Designing a minibinder against a Streptomycetaceae tyrosine phosphatase domain protein

Target sequence: MGAELRLDAHPVTSWLLLGAAPDSTRAVDELLGLGVTHVLDCRTPRPMPPPAAICSGLVWCSAPTEDDGASRGTDWYSACLAFAERAAREENARLYVHCAAGVNRSPAAAYTILRSRGWTASAARSRILACRAQARPRYFEDAEQCLVELGLVEQERA

Starting binder sequence: DFLAKRLAKILGFKDPEKNKEKPGEIYKKLEKAAEKGDLEGEEKALKELLKKAEKSKNPKAKEVKKQIKIRLKEIKKQMKQ

Folding the sequences together gives this model.
């Protein structure tokens, strides 16, 4: 059961990983083997986790959003940041951020989280795109604008 | 296999009552029931794991309890269809 569905994930930092949905027992085993403790699931509609995830002890948060090209809105980015902050309060926390394919939505969440931790826009962008070839910056400008509106980052000069 | 061992650590290896299944054995039954779409088997296994989680002093049991309760609620919803 699920032995052939490997985890499709890449480390971005020592505490942050980015990837596709961990929809098999094997993928969840791999997350646990990587020391992941917290999972941020950006899919919509939120699917119910498989038995492996239910029994894993992973802290699981749903922050659903559409992959429709539109702005996510400040509320969505705030929800991602609130969970990341909650994870950071835990000793040895490692956060896995995912959507279905790990291409558009979860890279935006990862970008937002890195920016909130003091990374420059260019450093966050470069790290994510280098660490995960499938990742695309589709929502990075949206994330940046929302973070500026929230007062969490300064707008960088063009 | 790794998950069964992890769950046993979270929920406890020792059960003083004879004839009680260990958490890893119950997890394997849960996995098989879920593979077959056997909602009644899944519910039964989850309820047994929940009892062990409620007795566990491992801090991670809190999250396991939470997720089991969510899944049990979903199973009840599906069975009413």
């Amino acid at each position: 059961m699920g032995a052939e569905l490997r985890l499709d994930a890449h480390p971005v930092t020592s505490w942050l990983l980015l990837g596709a949905a961990p929809d098999s027992t094997r993928a969840v085993d791999e997350l646990l083997g990587l020391g992941v403790t917290h999972v941020l699931d950006c899919r919509t509609p939120r699917p119910m986790p498989p038995p492996a995830a239910i029994c894993s002890g992973l802290v699981w948060c749903s922050a659903p959003t559409e992959d429709d090209g539109a702005s996510r809105g400040t509320d969505w980015y705030s929800a991602c940041l609130a969970f990341a902050e909650r994870a950071a309060r835990e000793e040895n926390a490692r956060l896995y951020v995912h959507c279905a394919a790990g291409v558009n939505r979860s890279p935006a969440a990862a970008y937002t989280i890195l920016r909130s931790r003091g990374w420059t826009a260019s450093a966050a962008r470069s790290r994510i795109l280098a660490c995960r070839a499938q990742a695309r910056p589709r929502y990075f400008e949206d994330a940046e604008q929302c973070l500026v509106e929230l007062g969490l980052v300064e707008q960088e000069r063009a | 296999d790794f998950l069964a061992k992890r769950l046993a650590k979270i929920l406890g290896f020792k059960d003083p009552e004879k004839n009680k299944e260990k958490p890893g054995e119950i997890y394997k039954k849960l996995e098989k029931a879920a593979e077959k779409g056997d909602l009644e088997g899944e519910e039964k296994a989850l309820k047994e794991l929940l009892k062990k989680a409620e007795k566990s002093k491992n801090p991670k049991a809190k999250e396991v309890k939470k997720q089991i309760k969510i899944r049990l609620k979903e199973i009840k919803k599906q069975m009413k269809q």

The target is a tyrosine-specific protein phosphatase domain-containing protein. Its site includes a helix bearing T25, D29 and L32, a loop bearing M48, and a largely nonpolar helical stretch from P51 to S56 that leads through G57 and L58 to a strand at V59. The 81-residue binder meets it with helices 1, 2 and 4. All structures and outcomes here are model predictions, untested by experiment. Each step applies replacements to the working design, the best binder so far, and is compared with it.

Step 1. Under L30->R/Q67->L, the interface is predicted to weaken. In the starting binder, L30 on helix 2 rests on target P51, and Q67 on helix 4 rests on target I54. The variant cannot be placed reliably, so its contacts are unknown, though a charged arginine may suit the nonpolar proline ring poorly. The starting binder stays.

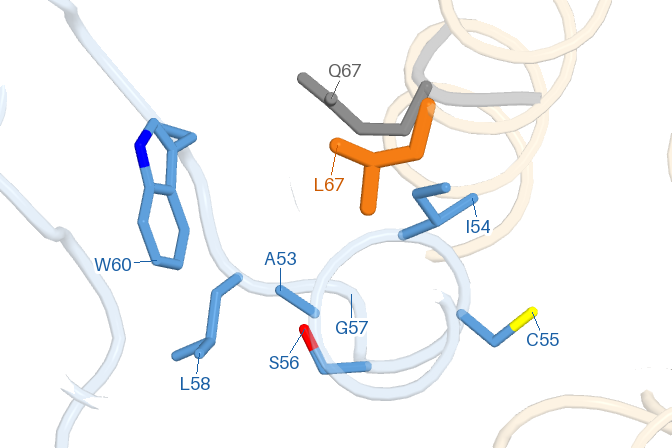
Q67->L laid onto the earlier pose near target I54 and L58, with the old side chain gray, the new one orange and target residues blue. Here and below, any dashes link polar atoms that lie close in one sampled model; the text goes by what most predictions agree on, which may be fewer bonds.

Step 2. With L7->I/E63->Q/Q67->N in place, the binder is predicted to far outperform the working design. The shorter N67 still touches target I54 and now hydrogen-bonds to the backbone of I54 and L58, plausibly anchoring helix 4. I7 on helix 1 keeps the contact with target C55, while the uncharged Q63 on helix 4 keeps target G57 and V59 but leaves L58. Binder R6 gains a salt bridge to target D29, and binder I10 and V64 reach target S56 and C55, respectively. The credit cannot be divided, and all three replacements carry forward.

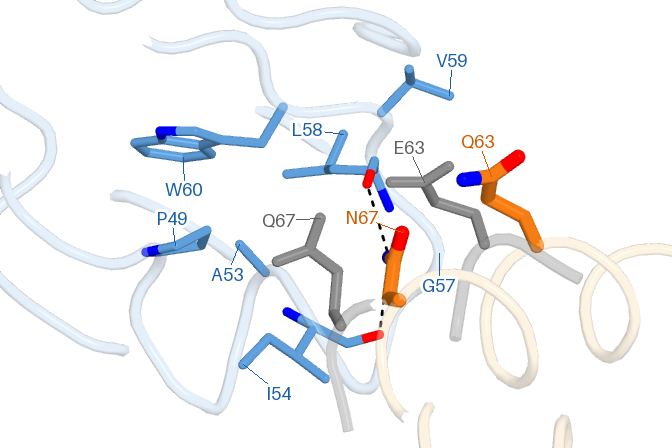
Q67->N and E63->Q beside target I54, G57, L58 and V59.

Step 3. The I7->V/R71->S/E74->D variant loses predicted affinity. V7 still meets target C55, but serine at 71 on helix 4 only grazes target M48 and I54, which the long arginine covered. D74 trades target M48 for a salt bridge with target R46, and binder I75 picks up M48. These gains seem not to repay the lost packing, and the variant is dropped.

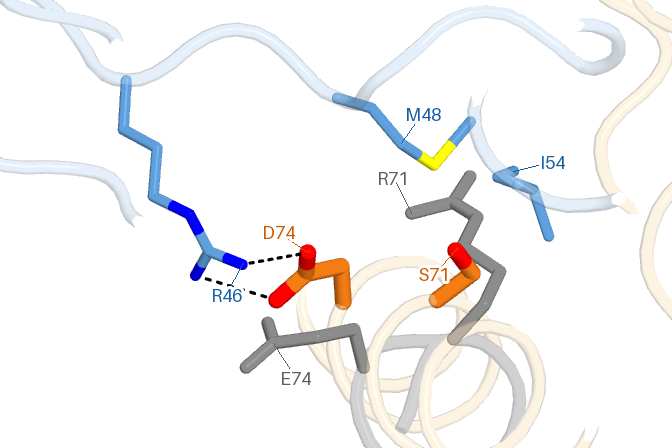
R71->S and E74->D near target R46, M48 and I54.

Step 4. D1->S/L30->F is expected to raise affinity. The phenylalanine ring keeps leucine's contact with target P51 and extends to I54, covering more nonpolar surface. Binder position 1 has no lasting target contact before or after, so F30 is the likelier contributor, although it is not tested alone. Both replacements enter the working design.

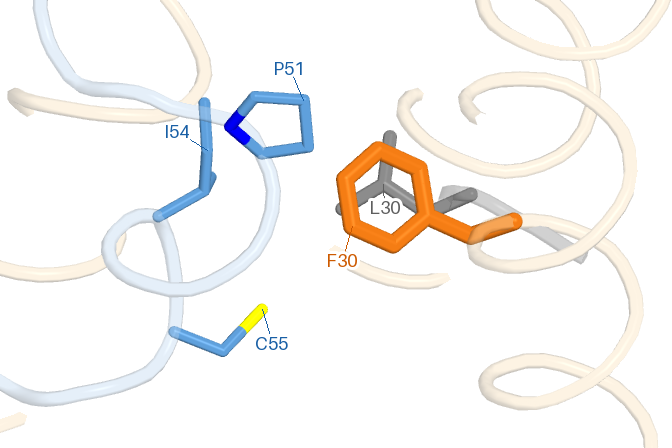
L30->F against target P51, I54 and C55.

Step 5. The binder with I7->L/N67->S is predicted to be a much weaker hit than the working design. L7 touches target C55 as isoleucine did, and S67 retains both the packing on target I54 and the hydrogen bond to the L58 backbone. The contacts do not explain so large a loss. I7 and N67 stay.

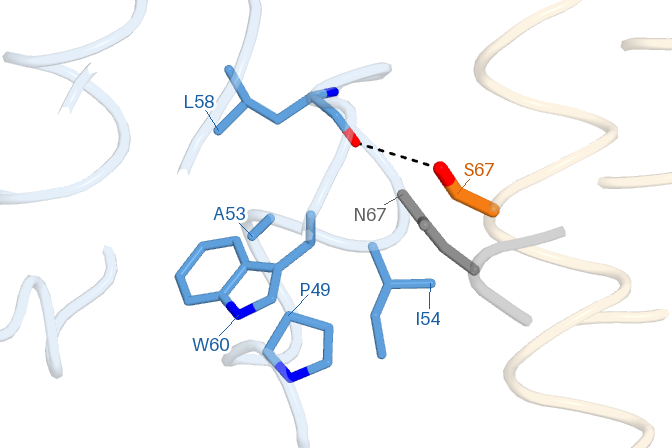
N67->S beside target I54 and L58.

Step 6. Under S1->N/Q63->L, the modelled interface becomes weaker. L63 lies on target G57 and V59 as glutamine did. The backbone of binder N1 gains a hydrogen bond to target D29, and binder K60 gains one to the target G57 backbone. However, binder F30 leaves target I54 and binder N67 loses its bond to target L58, which may outweigh the additions. Neither replacement is kept.

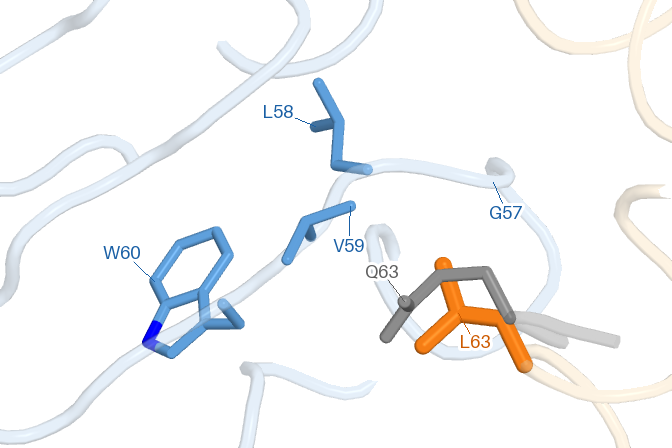
Q63->L beside target G57, L58 and V59.

Step 7. With I10->A/L11->K in place, the binder is predicted to underperform the working design. On helix 1, the small alanine gives up isoleucine's contact with target S56. L11 had no stable partner, whereas K11 puts a positive charge near target R94, where repulsion is likely. The pose shifts, separating binder R6 from target L32 and binder I7 from target C55. The pair is discarded.

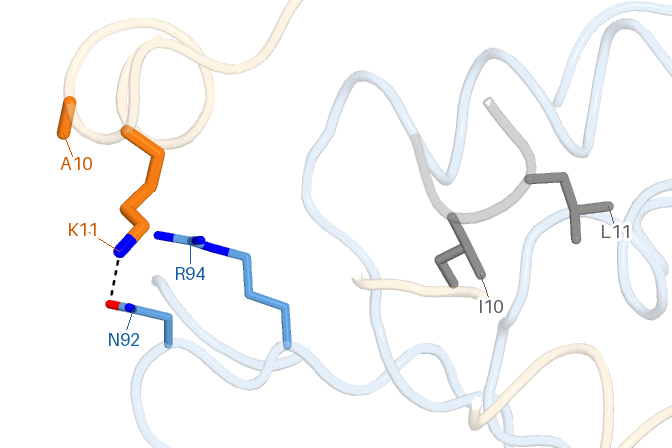
L11->K and I10->A, with the old binder laid onto the new pose, near target N92 and R94.

Step 8. The I7->M/N67->Y/R71->V variant loses a great deal of predicted affinity. The original residues touched target C55 and I54, with N67 also bonding to the L58 backbone. No dependable pose emerges, so the cause is uncertain, but tyrosine may be too bulky for the space asparagine occupied. The working design stands.

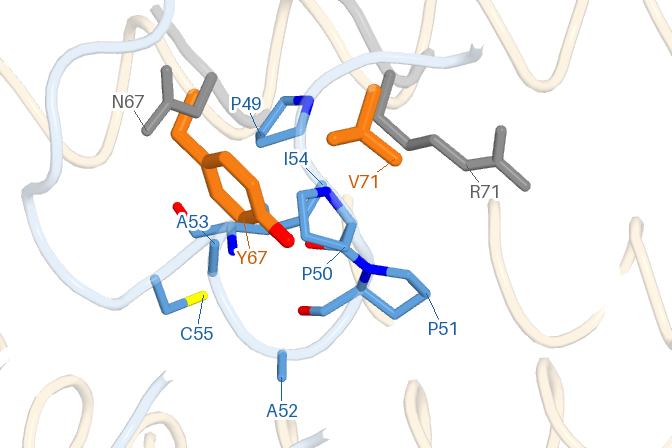
N67->Y and R71->V laid onto the earlier pose, near target P51, I54 and C55.

Step 9. F2->N/Q63->F/N67->K is expected to lower affinity sharply. Binder position 2 only brushes target D29 either way, and F63 keeps target V59 but loses G57. K67 retains the target I54 and L58 contacts while adding P49 and a hydrogen bond to the S56 backbone. Binder K60 and I70 also reach target G57 and M48, respectively. The contacts offer little explanation, though confining a charged lysine at the interface could be costly. Nothing carries forward.

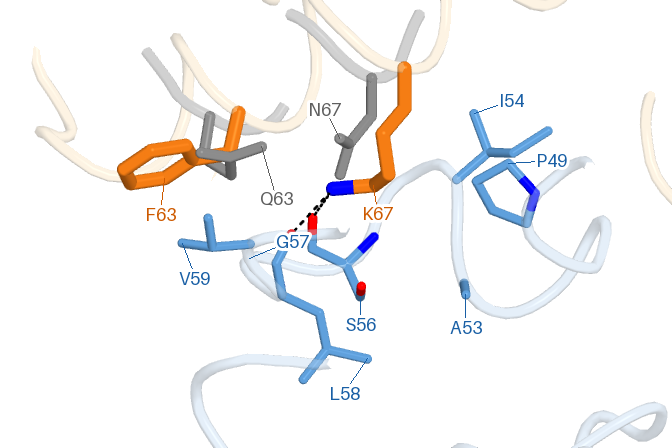
N67->K and Q63->F near target P49, I54, S56, L58 and V59.

Step 10. The binder with A34->G/I68->Y is a far weaker predicted hit. Glycine removes a faint contact with target P51 and may destabilize helix 2. On helix 4, I68 only skimmed target I54, whereas Y68 presses on I54 and C55. Binder V64 loses C55, suggesting that the ring crowds out existing packing. Both replacements are set aside.

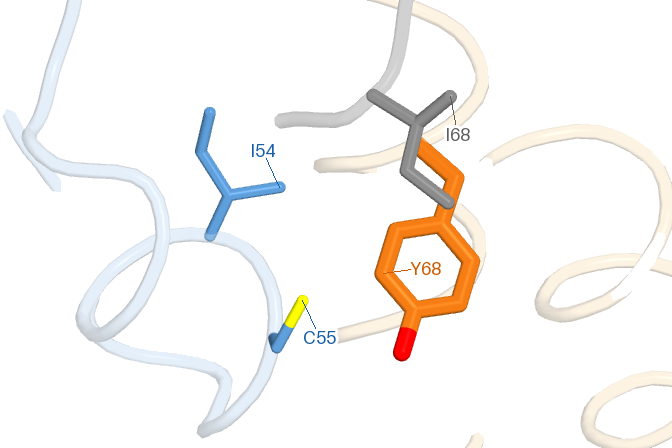
I68->Y against target I54 and C55.

Step 11. Under F2->T/I10->L/F30->K, the interface is predicted to become much weaker. K30 hydrogen-bonds to the target P51 backbone but gives up the ring's packing on P51 and I54, probably a poor exchange on a nonpolar patch. L10 only grazes target C55 and S56, where isoleucine sat firmly on S56. T2 settles against target D29 and binder I68 reaches target C55, but the variant is not kept.

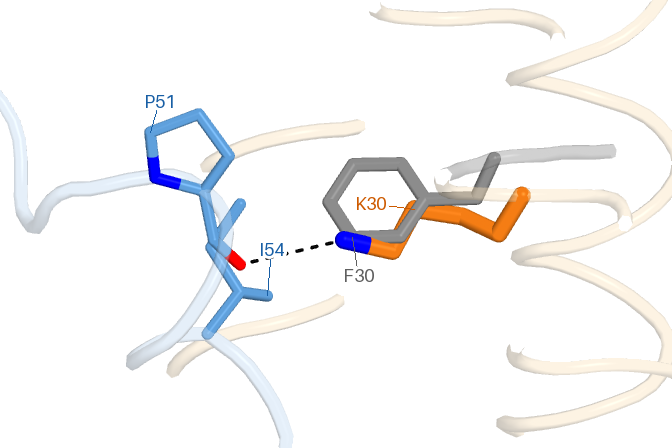
F30->K beside target P51 and I54.

Step 12. With R6->N/F30->L in place, the binder falls behind the working design in the predictions. The short N6 loses arginine's contact with target L32 and merely brushes S56. L30 holds target P51 but no longer reaches I54. This fits the reading of step 4, although either replacement could be responsible. R6 and F30 remain.

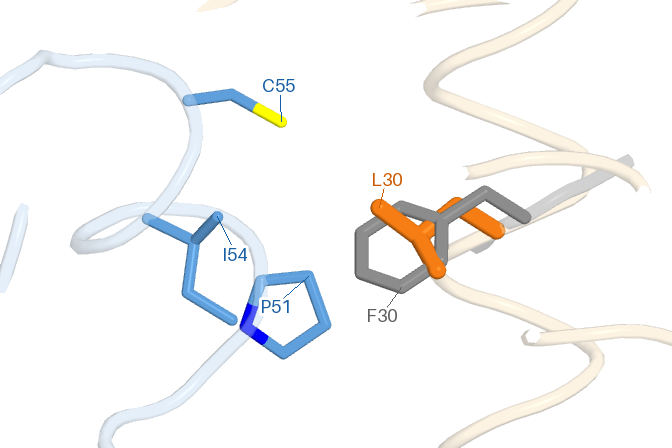
F30->L against target P51, I54 and C55.

Step 13. The F30->Y/N67->W variant suffers a large loss of predicted affinity and has no trustworthy pose. Tyrosine adds a polar hydroxyl to the ring that lay on target P51 and I54. Tryptophan puts a far larger group where asparagine bonded to the target L58 backbone. Either could disturb the fit, and neither is adopted.

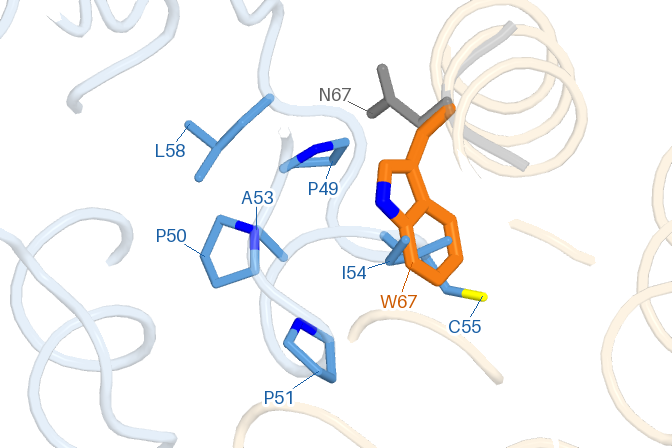
N67->W laid onto the earlier pose, near target P51, I54 and L58.

Step 14. F2->V/P23->A is expected to increase affinity. At the start of helix 1, the compact valine sits against target D29, which phenylalanine hardly touched. Binder position 23 has no persistent target contact in either form, so any effect is probably indirect, perhaps through alanine's preference for helices. Farther along helix 2, binder A34 now meets target M48. Both replacements join the working design.

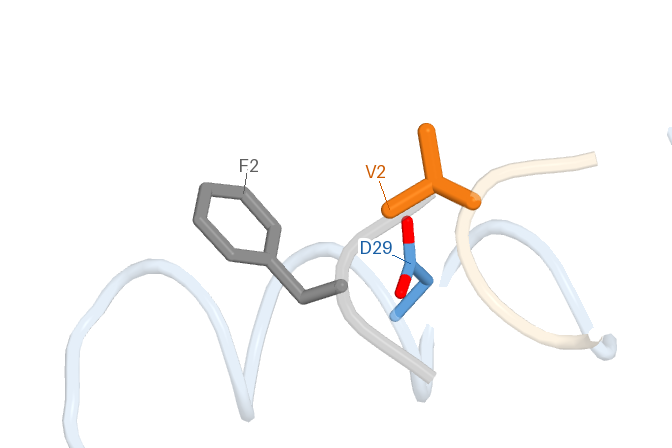
F2->V beside target D29, with the old binder laid onto the new pose.

Step 15. The binder with V2->Y/R71->Y is predicted to be a weaker hit. Like the earlier phenylalanine, Y2 makes only glancing contact with target D29. Y71 covers target M48 and I54 as arginine did, and binder E74 gains M48, but binder F30 and A34 both lose it. Loosening helix 2 from that methionine may contribute. V2 and R71 are retained.

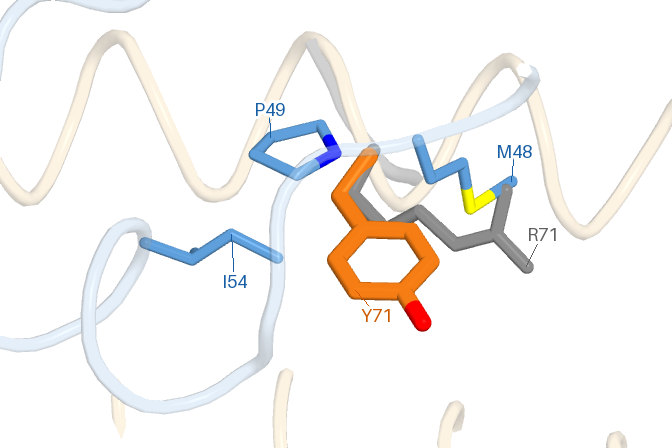
R71->Y near target M48, P49 and I54.

Step 16. Under E31->D/K60->R, the computed interface becomes weaker. On helix 2, aspartate keeps the contact with target P51 but loses glutamate's hydrogen bond to T25, presumably because it is shorter. On helix 4, R60 bonds to the target S56 backbone, where lysine had no regular partner. Meanwhile, binder Y27 loses its bond to the target A52 backbone, and binder F30 and A34 leave target M48. The variant is dropped.

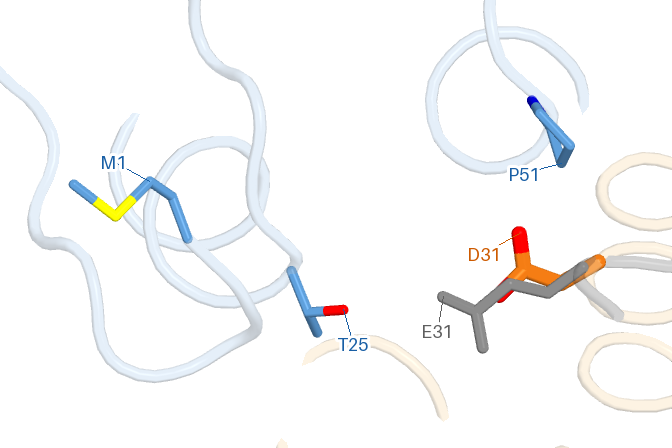
E31->D near target M1, T25 and P51.

The best design overall comes from step 14 and carries D1->S/F2->V/L7->I/P23->A/L30->F/E63->Q/Q67->N. It is predicted to bind far better than the starting binder, with a confidently modelled interface.

Final binder sequence: SVLAKRIAKILGFKDPEKNKEKAGEIYKKFEKAAEKGDLEGEEKALKELLKKAEKSKNPKAKQVKKNIKIRLKEIKKQMKQ

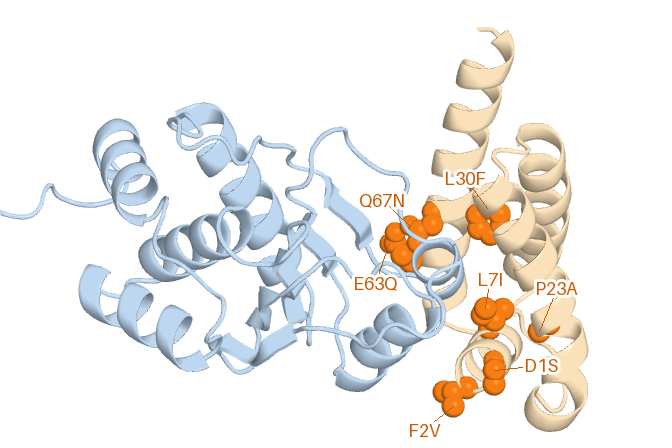
The final complex, with the target pale blue, the binder pale orange and side chains that differ from the start as orange spheres.

Because replacements always come in groups, preferences at single positions are inferences. The predictions favor close nonpolar coverage of target M48, P51, I54 and C55. On binder helix 2, this means phenylalanine at 30, supported by Y27 and A34, with a glutamate at 31 long enough to reach target T25. On helix 4, they favor the small amide of N67 against the target I54 and L58 backbone, flanked by Q63 on target G57 and V59, V64 on C55 and S56, and the long R71 over M48 and I54. On helix 1, they favor a compact valine at 2, L3 against target T25 and A52, isoleucines at 7 and 10 on target C55 and S56, and R6 pairing with target D29 while lying on L32.

The predictions disfavor variants with a positive charge at binder position 30 or near target R94, bulky rings at binder 67 or 68, or shorter side chains at binder 6, 10, 31 or 71. New hydrogen bonds and salt bridges also appear in variants that fare worse, so the models favor adding them only where the existing packing survives.